Engineer: The target is sorbitol dehydrogenase from Chordata, with this sequence: MCSRLPDHVSYEEGALLEPLSVGVHACRRSGVTVGSKVLICGAGPIGLVCLQVAKAMGAEQVVITDIDAKRLEFARQMGADVTVHVTSRDGREVADQVVQVLGCNPDVTIECSGAETSIHAGIYATEPGGVLMIVGLGRPMATIPLLDAALKEVDIRGNLRYANDYPTALAMIASGQVNVKPLVSHRYSLEQTLEAFEFAKKGEGIKVMIHCDKTKA

The starting minibinder is: PSPEEIAEEYARRIREYFKRRGAKSIPPMFFEEDGSVTAVIYIRFKDGTRVMIFVYVNKYGEVYIVMMIFH

In silico complex, binder last:
């Protein structure tokens, strides 16, 4: 049974959990599973979490897009199978590039950037019958190639955001859906927190540790 | 020091800690927003264990760390 926000978890600590909870939720709700071919749009914090979670859920290939080459290099070193540096504002061109480098259409697209071009690319790139997951916070209204999505039977799914519902975010982490076990610590030095890592490293699942250090250099 | 300088120093200390334990890391990625800085650090152990670490430094210089461990 999920409890209310624990007394020792501040709003800042809960907000730090948001990228993790959102990424886990998006991967689960979009249907990522063993063998999935996944497109992630945007290599920001949420996109990087989605990359790790999708791989943990058994995705066969993950391609990630971004306009920032440094973010893509980081994502590649984190295990992205393919990266695509977006230089075009034409979503069809971006989608064609994704399909070319991936060698197939993704089953699932997780749009983390909020960019209209990336939403377009997701609609065009996603396999007929696949899923486009909207995670990024873009403009409230967007012009999209709706008929293309309809004729491909691409499901466009929304993602509930938990920014102001920390008990729900913490419950998602603790539910074990991705075997996440949050570990919260306060007033430990960095060294003490890292030493505690050895104990948290054992066992199965994704482990989460939170540390607060108010030392100002 | 600025939130950016604090985040850089924490990232350096974290990478050194794991390096002494036989792990490898890649240069961290930094994200800035509203005076705060988040460093993302990725650590890989020889046994395949991977650690993704977020170091968040708010505009007041307070540091928060989340570690995600994948096997």
């Amino acid at each position: 049974m999920c409890s209310r926000l624990p007394d020792h978890v501040s709003y800042e600590e809960g907000a730090l959990l948001e990228p993790l909870s959102v990424g886990v939720h998006a991967c689960r709700r979009s249907g990522v599973t063993v063998g999935s071919k996944v497109l992630i749009c945007g290599a920001g914090p949420i996109g990087l979490v989605c990359l790790q979670v999708a791989k943990a859920m058994g995705a066969e290939q993950v391609v990630i897009t971004d306009i920032d080459a440094k973010r893509l290099e980081f994502a590649r070193q984190m295990g992205a199978d393919v990266t695509v540096h977006v230089t075009s504002r034409d979503g069809r061109e971006v989608a064609d590039q994704v399909v070319q480098v991936l060698g197939c259409n993704p089953d699932v697209t997780i749009e983390c950037s909020g960019a209209e071009t990336s939403i377009h690319a997701g609609i065009y790139a996603t396999e007929p019958g696949g899923v486009l997951m909207i995670v990024g916070l873009g403009r409230p209204m967007a012009t999209i190639p709706l008929l293309d999505a309809a004729l491909k039977e691409v499901d466009i799914r929304g993602n509930l955001r938990y920014a102001n519902d920390y008990p729900t975010a913490l419950a998602m982490i603790a539910s074990g859906q991705v075997n996440v076990k949050p570990l919260v610590s306060h007033r430990y030095s960095l060294e003490q927190t890292l030493e505690a890592f050895e104990f948290a490293k054992k066992g199965e699942g994704i482990k989460v540790m939170i540390h607060c250090d108010k030392t100002k250099a | 020091p600025s939130p950016e300088e604090i985040a850089e120093e924490y990232a350096r200390r974290i990478r050194e800690y794991f390096k002494r334990r036989g792990a490898k890391s890649i240069p961290p990625m930094f994200f800035e927003e509203d005076g705060s800085v988040t460093a993302v650090i990725y650590i890989r152990f020889k046994d395949g264990t991977r650690v993704m670490i977020f170091v968040y430094v708010n505009k007041y210089g307070e540091v928060y760390i989340v570690m995600m461990i994948f096997h």

Analyst: All structures and binding outcomes here are computed predictions, not laboratory measurements.

Engineer: What does p.Arg50Ser + p.Phe54Glu + p.Phe70Lys do to the binder?

Analyst: Predicted binding is far weaker, so the starting design remains the reference, our best so far. There, in the binder's third and fourth strands, Arg50 hydrogen-bonds to target Gln52, Phe54 rests on target Pro45 and Val49, and Phe70 meets target Gln52 and Ile206. The variant cannot be placed reliably. Putting charges against largely nonpolar surfaces is a plausible cause, but the mutations cannot be judged separately.

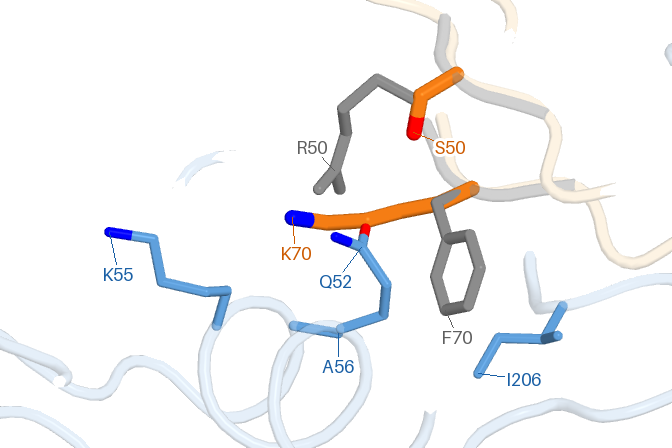
The binder's p.Phe70Lys and p.Arg50Ser are overlaid on the reference pose near target Gln52, Lys55 and Ile206, with old side chains gray, new ones orange and target residues blue. Here and below, any dashes link polar atoms that lie close in one sampled model; a bond that most other predictions lack is treated as absent in the text.

Engineer: How about p.Tyr17Trp + p.Val66Leu?

Analyst: This is a better predicted binder and becomes the reference. In the binder's first helix, Trp17 gives up tyrosine's hydrogen bond to the backbone of target Leu194, but still touches Leu194 and Glu195 and now reaches Phe197. On the fourth strand, Leu66 retains target Leu16 and Ile210 and adds Val208. Binder Met67 also shifts from target Leu194 to Phe197. The larger side chains probably fill nonpolar space more fully, though either could account for the gain.

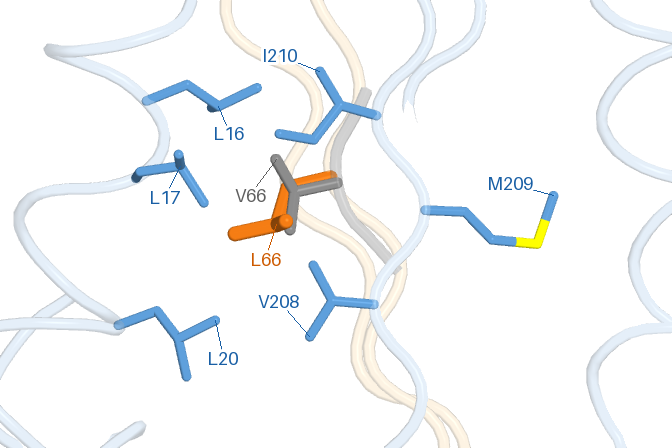
The binder's p.Val66Leu is shown with target Leu16, Val208 and Ile210.

Engineer: What follows from p.Tyr10Phe + p.Trp17Phe + p.Ile69Gln?

Analyst: The modelled interaction gets much weaker, and no dependable pose emerges. In the reference, binder Tyr10 lies against target Leu190 and hydrogen-bonds to Asp213, which phenylalanine's side chain cannot do. Phe17 offers a smaller ring than tryptophan. Gln69 brings a polar amide to where isoleucine nestles among target Phe197, Ala200, Lys201 and Lys207. Any of these might contribute.

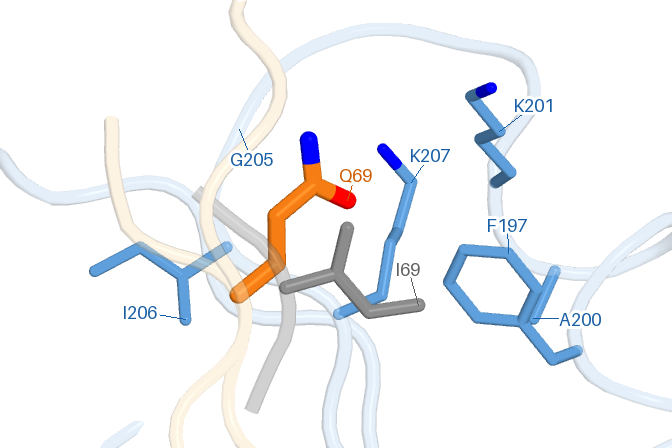
The binder's p.Ile69Gln is superimposed on the reference pose beside target Phe197, Ala200, Lys201 and Lys207.

Engineer: And p.Phe31Val, in the first strand?

Analyst: It ranks far worse. Binder Phe31 covers target Gly44, Pro45, Leu48 and Arg71, whereas the valine design has no trustworthy placement. Valine suits a strand and is hydrophobic, but is probably too short to span this patch.

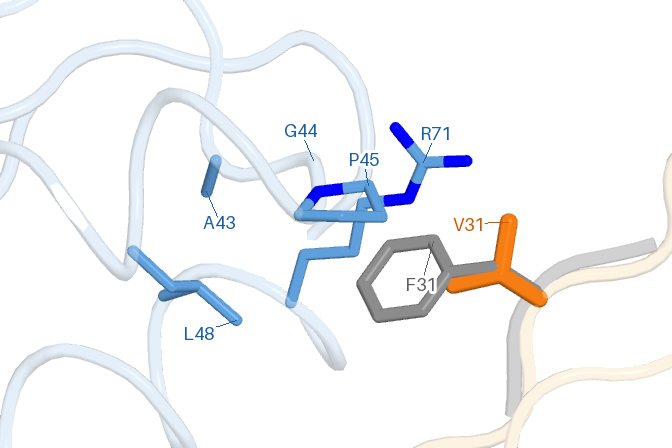
The binder's p.Phe31Val is overlaid on the reference pose near target Gly44, Pro45, Leu48 and Arg71.

Engineer: How does p.Pro28Glu + p.Tyr64Glu compare?

Analyst: Predicted binding is greatly reduced. The binder's loop residue Pro28 only grazes target Phe74, while Glu28 forms a salt bridge with Arg71. On the fourth strand, Tyr64 lies against target Glu12, Glu13 and Cys212; Glu64 keeps Cys212, touches Leu16 and hydrogen-bonds to Tyr166. Meanwhile, binder Met29 loses target Lys70, Arg71 and Phe74. That loss, or an added negative charge near the target's glutamates, may outweigh the new polar bonds.

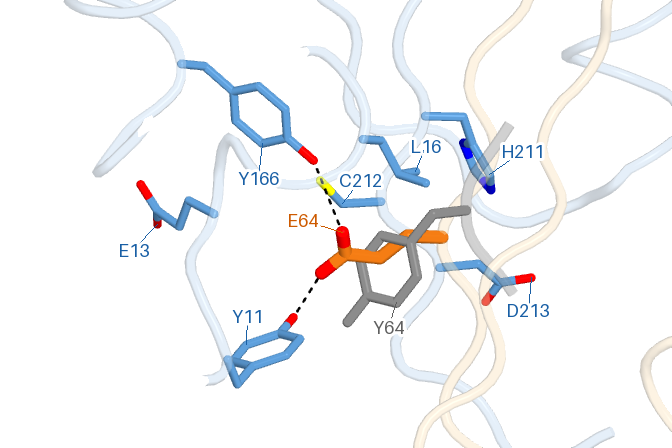
The binder's p.Tyr64Glu appears with target Glu13, Leu16, Tyr166 and Cys212.

Engineer: What about p.Pro1Ile, at the amino terminus?

Analyst: Predicted binding is essentially unchanged, so the reference stays. Neither proline nor isoleucine makes a lasting contact with the target here.

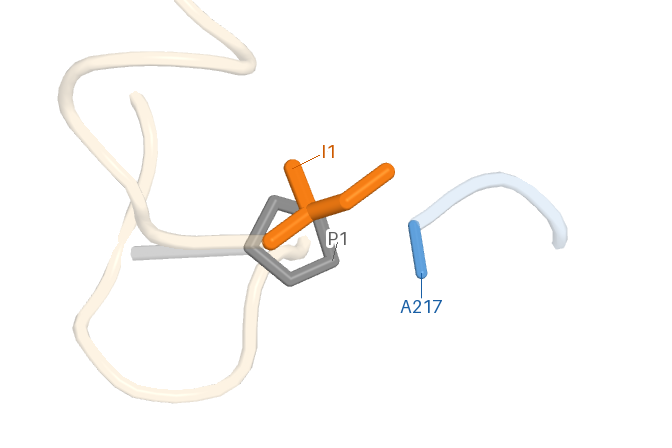
The binder's p.Pro1Ile is shown with target Ala217.

Engineer: What happens with p.Phe31His?

Analyst: That is a much poorer predicted binder, with an uncertain pose. Histidine preserves a flat ring, but a smaller and more polar one. The target surface around Pro45 and Leu48 seems to need phenylalanine's broad nonpolar face.

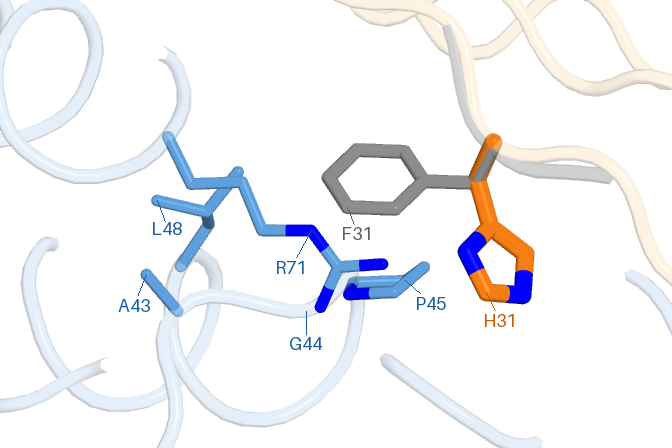
The binder's p.Phe31His is laid over the reference pose beside target Gly44, Pro45, Leu48 and Arg71.

Engineer: And p.Phe31Met?

Analyst: Predicted binding is weaker, though the drop is smaller than with valine or histidine. Binder Met31 holds on to target Pro45 but loses Gly44, Leu48 and Arg71, and binder Met29 loses target Lys70. A long, flexible hydrophobic chain apparently replaces only part of what the ring provides.

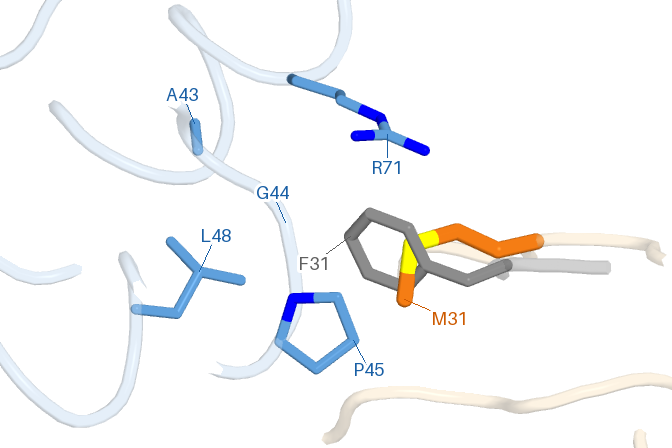
The binder's p.Phe31Met is drawn with target Gly44, Pro45, Leu48 and Arg71.

Engineer: Where does p.Arg13Asp + p.Ile14Trp + p.Phe70Thr land?

Analyst: It ranks far worse, and its position on the target is unresolved. In the reference, binder Arg13 and Ile14 both lean on target Leu190, and Arg13 forms a salt bridge with Glu191. Aspartate could repel that glutamate, tryptophan could crowd the helix contact, and threonine offers less surface to target Gln52 and Ile206. These possibilities cannot be separated.

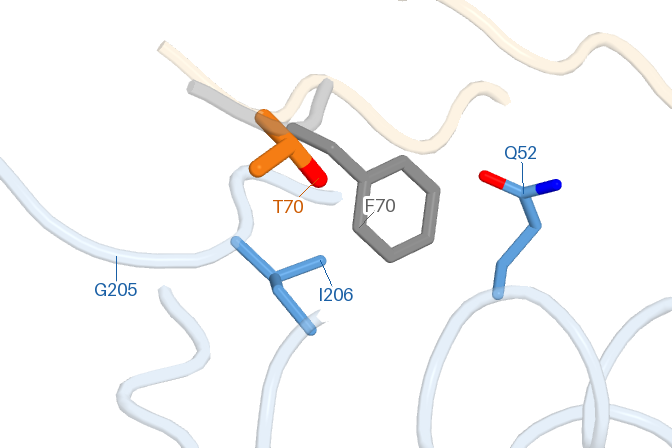
The binder's p.Phe70Thr is superimposed on the reference pose near target Gln52 and Ile206.

Engineer: What does p.Pro1Phe do?

Analyst: The design ranks about level with the reference and is not carried forward. Like proline and isoleucine, phenylalanine finds no consistent partner on the target, so extra hydrophobic bulk seems to have nothing to cover.

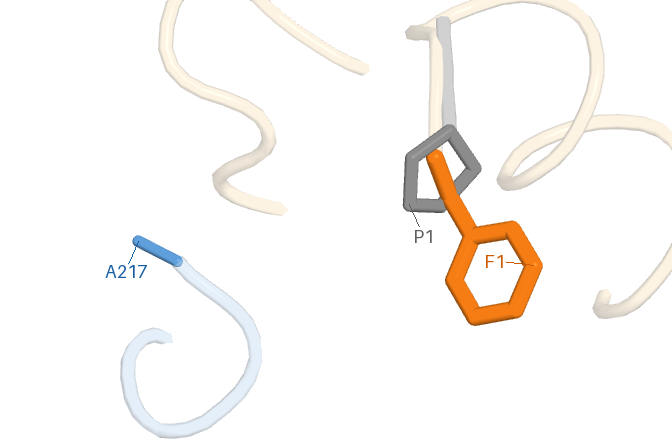
The binder's p.Pro1Phe appears with target Ala217.

Engineer: How does p.Phe70Lys + p.His71Thr fare at the other end of the chain?

Analyst: The modelled interaction gets far weaker. Binder Lys70 touches target Ala56 instead of Gln52 and Ile206, although binder Met68 picks up Ile206. Thr71 preserves histidine's contact with target Lys201 and its hydrogen bond to the Gly203 backbone, but loses Glu204 and the hydrogen bond to the Lys201 backbone. Either residue may loosen this end of the binder.

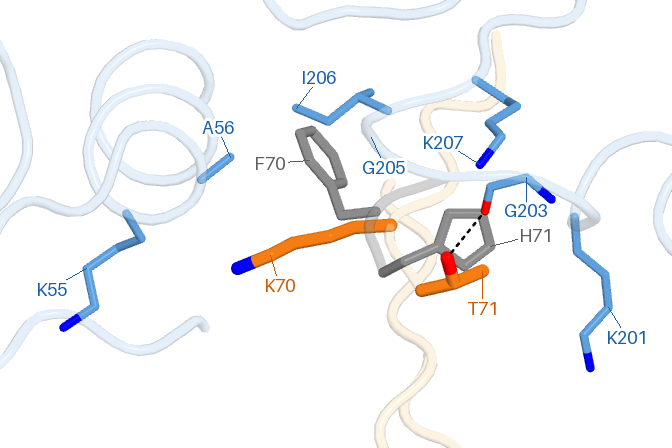
The binder's p.His71Thr and p.Phe70Lys are shown with target Ala56, Lys201, Gly203 and Ile206.

Engineer: What about p.Arg13Leu + p.Tyr64Val?

Analyst: Predicted binding is reduced. Binder Leu13 still meets target Leu190 but cannot form the salt bridge with Glu191. Val64 stays beside target Glu12 and Glu13, exchanging Cys212 for Leu16. New contacts elsewhere, including binder Ile14 with target Leu194, do not rescue the design. The missing charge pair or the missing aromatic ring could be responsible.

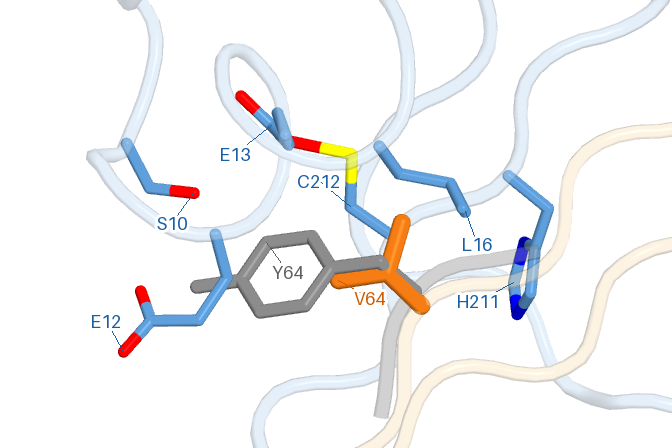
The binder's p.Tyr64Val is drawn with target Glu12, Glu13, Leu16 and Cys212.

Engineer: And p.Pro27Glu, in the loop before the first strand?

Analyst: Predicted binding is stronger, making this the new reference. Binder residue 27 only brushes target Phe74, whether it is proline or glutamate, so the contacts do not explain the gain. A freer backbone or the added charge might help, but that is conjecture.

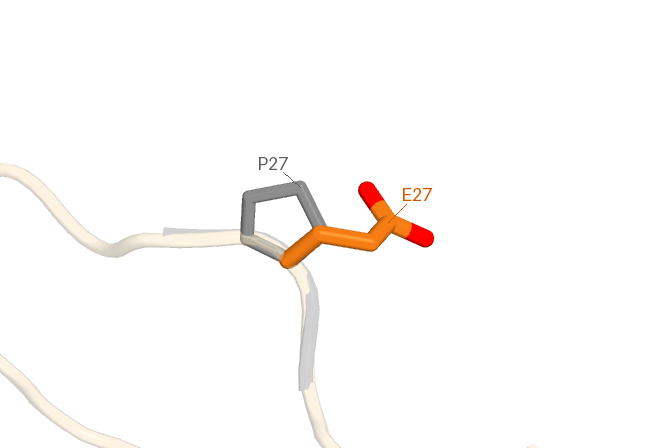
The binder's p.Pro27Glu is shown with no target residue near enough to draw.

Engineer: What comes of p.Ile65Met + p.Phe70Trp?

Analyst: This is a far poorer predicted binder. Binder Met65 keeps its packing and backbone hydrogen bond with target His211 and adds Leu190 and Thr193. Trp70 meets target Gln52 and Ile206, as phenylalanine does. However, binder Ile69 loses its packing against target Lys207, and binder His71 its packing against Lys201. The bulkier ring may displace its neighbors, or methionine may brace the strand less well than isoleucine.

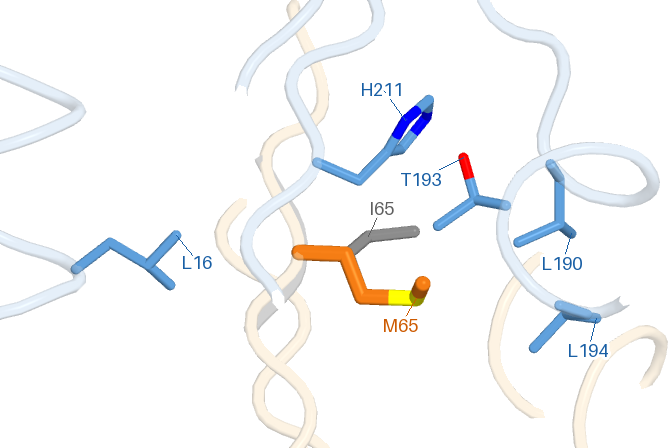
The binder's p.Ile65Met appears with target Leu190, Thr193 and His211.

Engineer: How does p.Ile26Pro + p.Glu62Asn turn out?

Analyst: The modelled interaction stays about the same, and the reference stands. In the binder's loop, Pro26 retains target Gln77 but loses Phe74, while binder Tyr42 gains Gln77. Asn62, on the fourth strand, still touches target Lys214 and removes a negative charge close to Glu12. Relieving that likely repulsion brings no net benefit in this pairing.

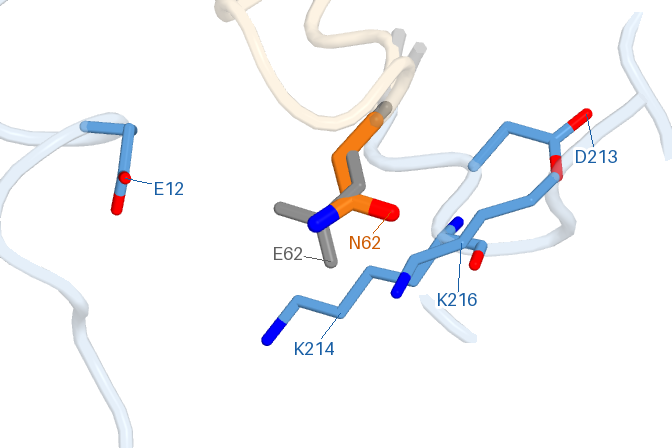
The binder's p.Glu62Asn is shown with target Glu12 and Lys214.

Engineer: And p.Ile26Pro + p.Ile41Val + p.Tyr60Glu?

Analyst: Predicted binding is improved, and all three mutations enter the reference. Here binder Pro26 touches both target Phe74 and Gln77, as isoleucine does, and binder Tyr42 again gains Gln77. Position 41 in the second strand has no stable target contact with either side chain. Glu60, in a binder loop, has none either, losing Tyr60's backbone hydrogen bond to target Lys216. The contacts offer no clear explanation, and no single mutation can take the credit.

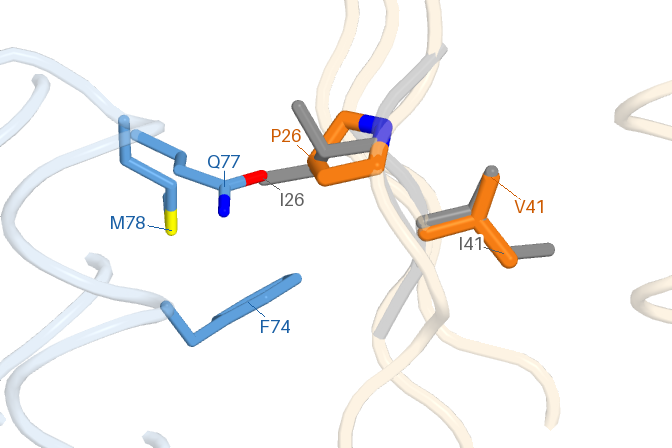
The binder's p.Ile26Pro and p.Ile41Val are drawn with target Phe74, Gln77 and Met78.

Engineer: What is the effect of p.Pro28Ala + p.Tyr56Phe + p.Phe70Leu?

Analyst: The design ranks far worse. Binder Ala28, like proline, just skims target Phe74, but Glu27 takes over Pro26's contacts with target Phe74 and Gln77, suggesting a shifted loop. Binder Phe56 meets target Glu12 and Ala15, whereas tyrosine hardly reaches Leu16. Binder Leu70 keeps target Gln52 and Ile206, though without an aromatic face. The loop shift or that missing ring could matter, but the contacts do not settle it.

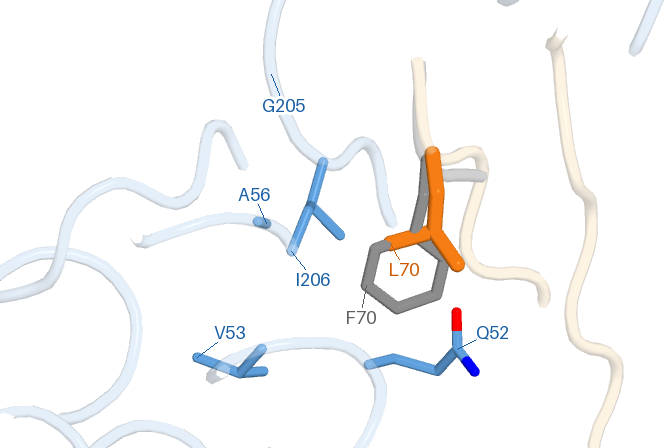
The binder's p.Phe70Leu appears with target Gln52, Ala56 and Ile206.

Engineer: What about p.Pro26Asp?

Analyst: The modelled interaction gets weaker. Binder Asp26 keeps target Gln77 but loses Phe74, and binder Arg50 loses its hydrogen bond to target Gln52. A carboxylate probably suits the surface beside Phe74 less well than proline or isoleucine. Losing that contact may not be the whole reason, since p.Ile26Pro + p.Glu62Asn loses it without a net penalty.

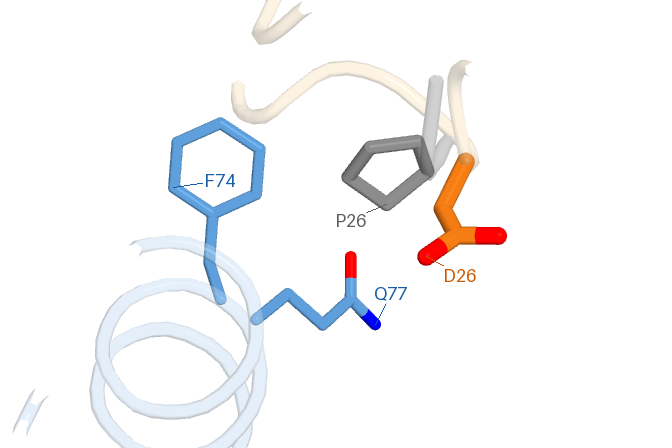
The binder's p.Pro26Asp is shown with target Phe74 and Gln77.

Engineer: Which design is best overall?

Analyst: The one carrying p.Tyr17Trp + p.Ile26Pro + p.Pro27Glu + p.Ile41Val + p.Tyr60Glu + p.Val66Leu. It is a far better predicted binder than the starting design, with a confidently modelled interface. Its sequence is: PSPEEIAEEYARRIREWFKRRGAKSPEPMFFEEDGSVTAVVYIRFKDGTRVMIFVYVNKEGEVYILMMIFH

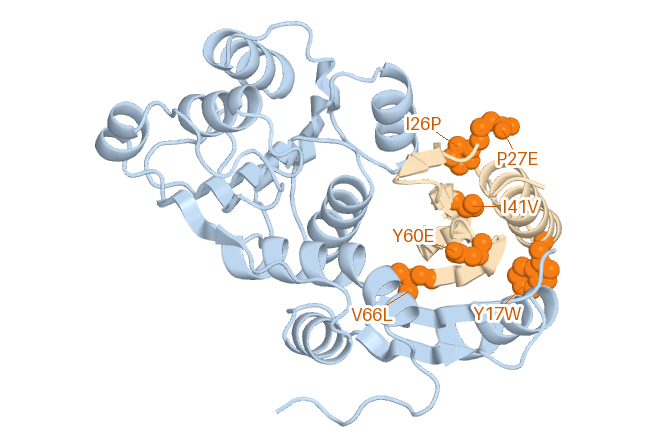
The final complex shows the target in pale blue and the binder in pale orange, with side chains that differ from the start as orange spheres.

Engineer: So what does this target want from a binder?

Analyst: The predictions favor a strand paired with the target's own strand, flanked by well-fitted hydrophobic side chains. Binder Val63, Ile65, Met67 and Ile69 make backbone hydrogen bonds to target Asp213, His211, Met209 and Lys207, while binder Leu66 fills the space by target Leu16, Val208 and Ile210. On the binder's helix, Ile14, Trp17 and Phe18 together cover target Leu190, Leu194 and Phe197. Binder Tyr10 and Arg13 add polar links to target Asp213 and Glu191.

The clearest preference is for a large nonpolar ring at binder position 31, against target Pro45 and Leu48. Binder Phe70 and Tyr64 also look worth keeping, since every design replacing either ranks worse, although always with other mutations present. In the binder's loop, the predictions favor proline or isoleucine at 26 and glutamate over proline at 27.

They argue against shrinking Phe31 or making it polar, against aspartate at 26 and, less certainly, against putting charged residues at the binder's aromatic contact positions. Hydrophobic bulk at binder position 1 brings no predicted gain, and a new salt bridge or extra contact is no guarantee of stronger predicted binding when existing packing is lost.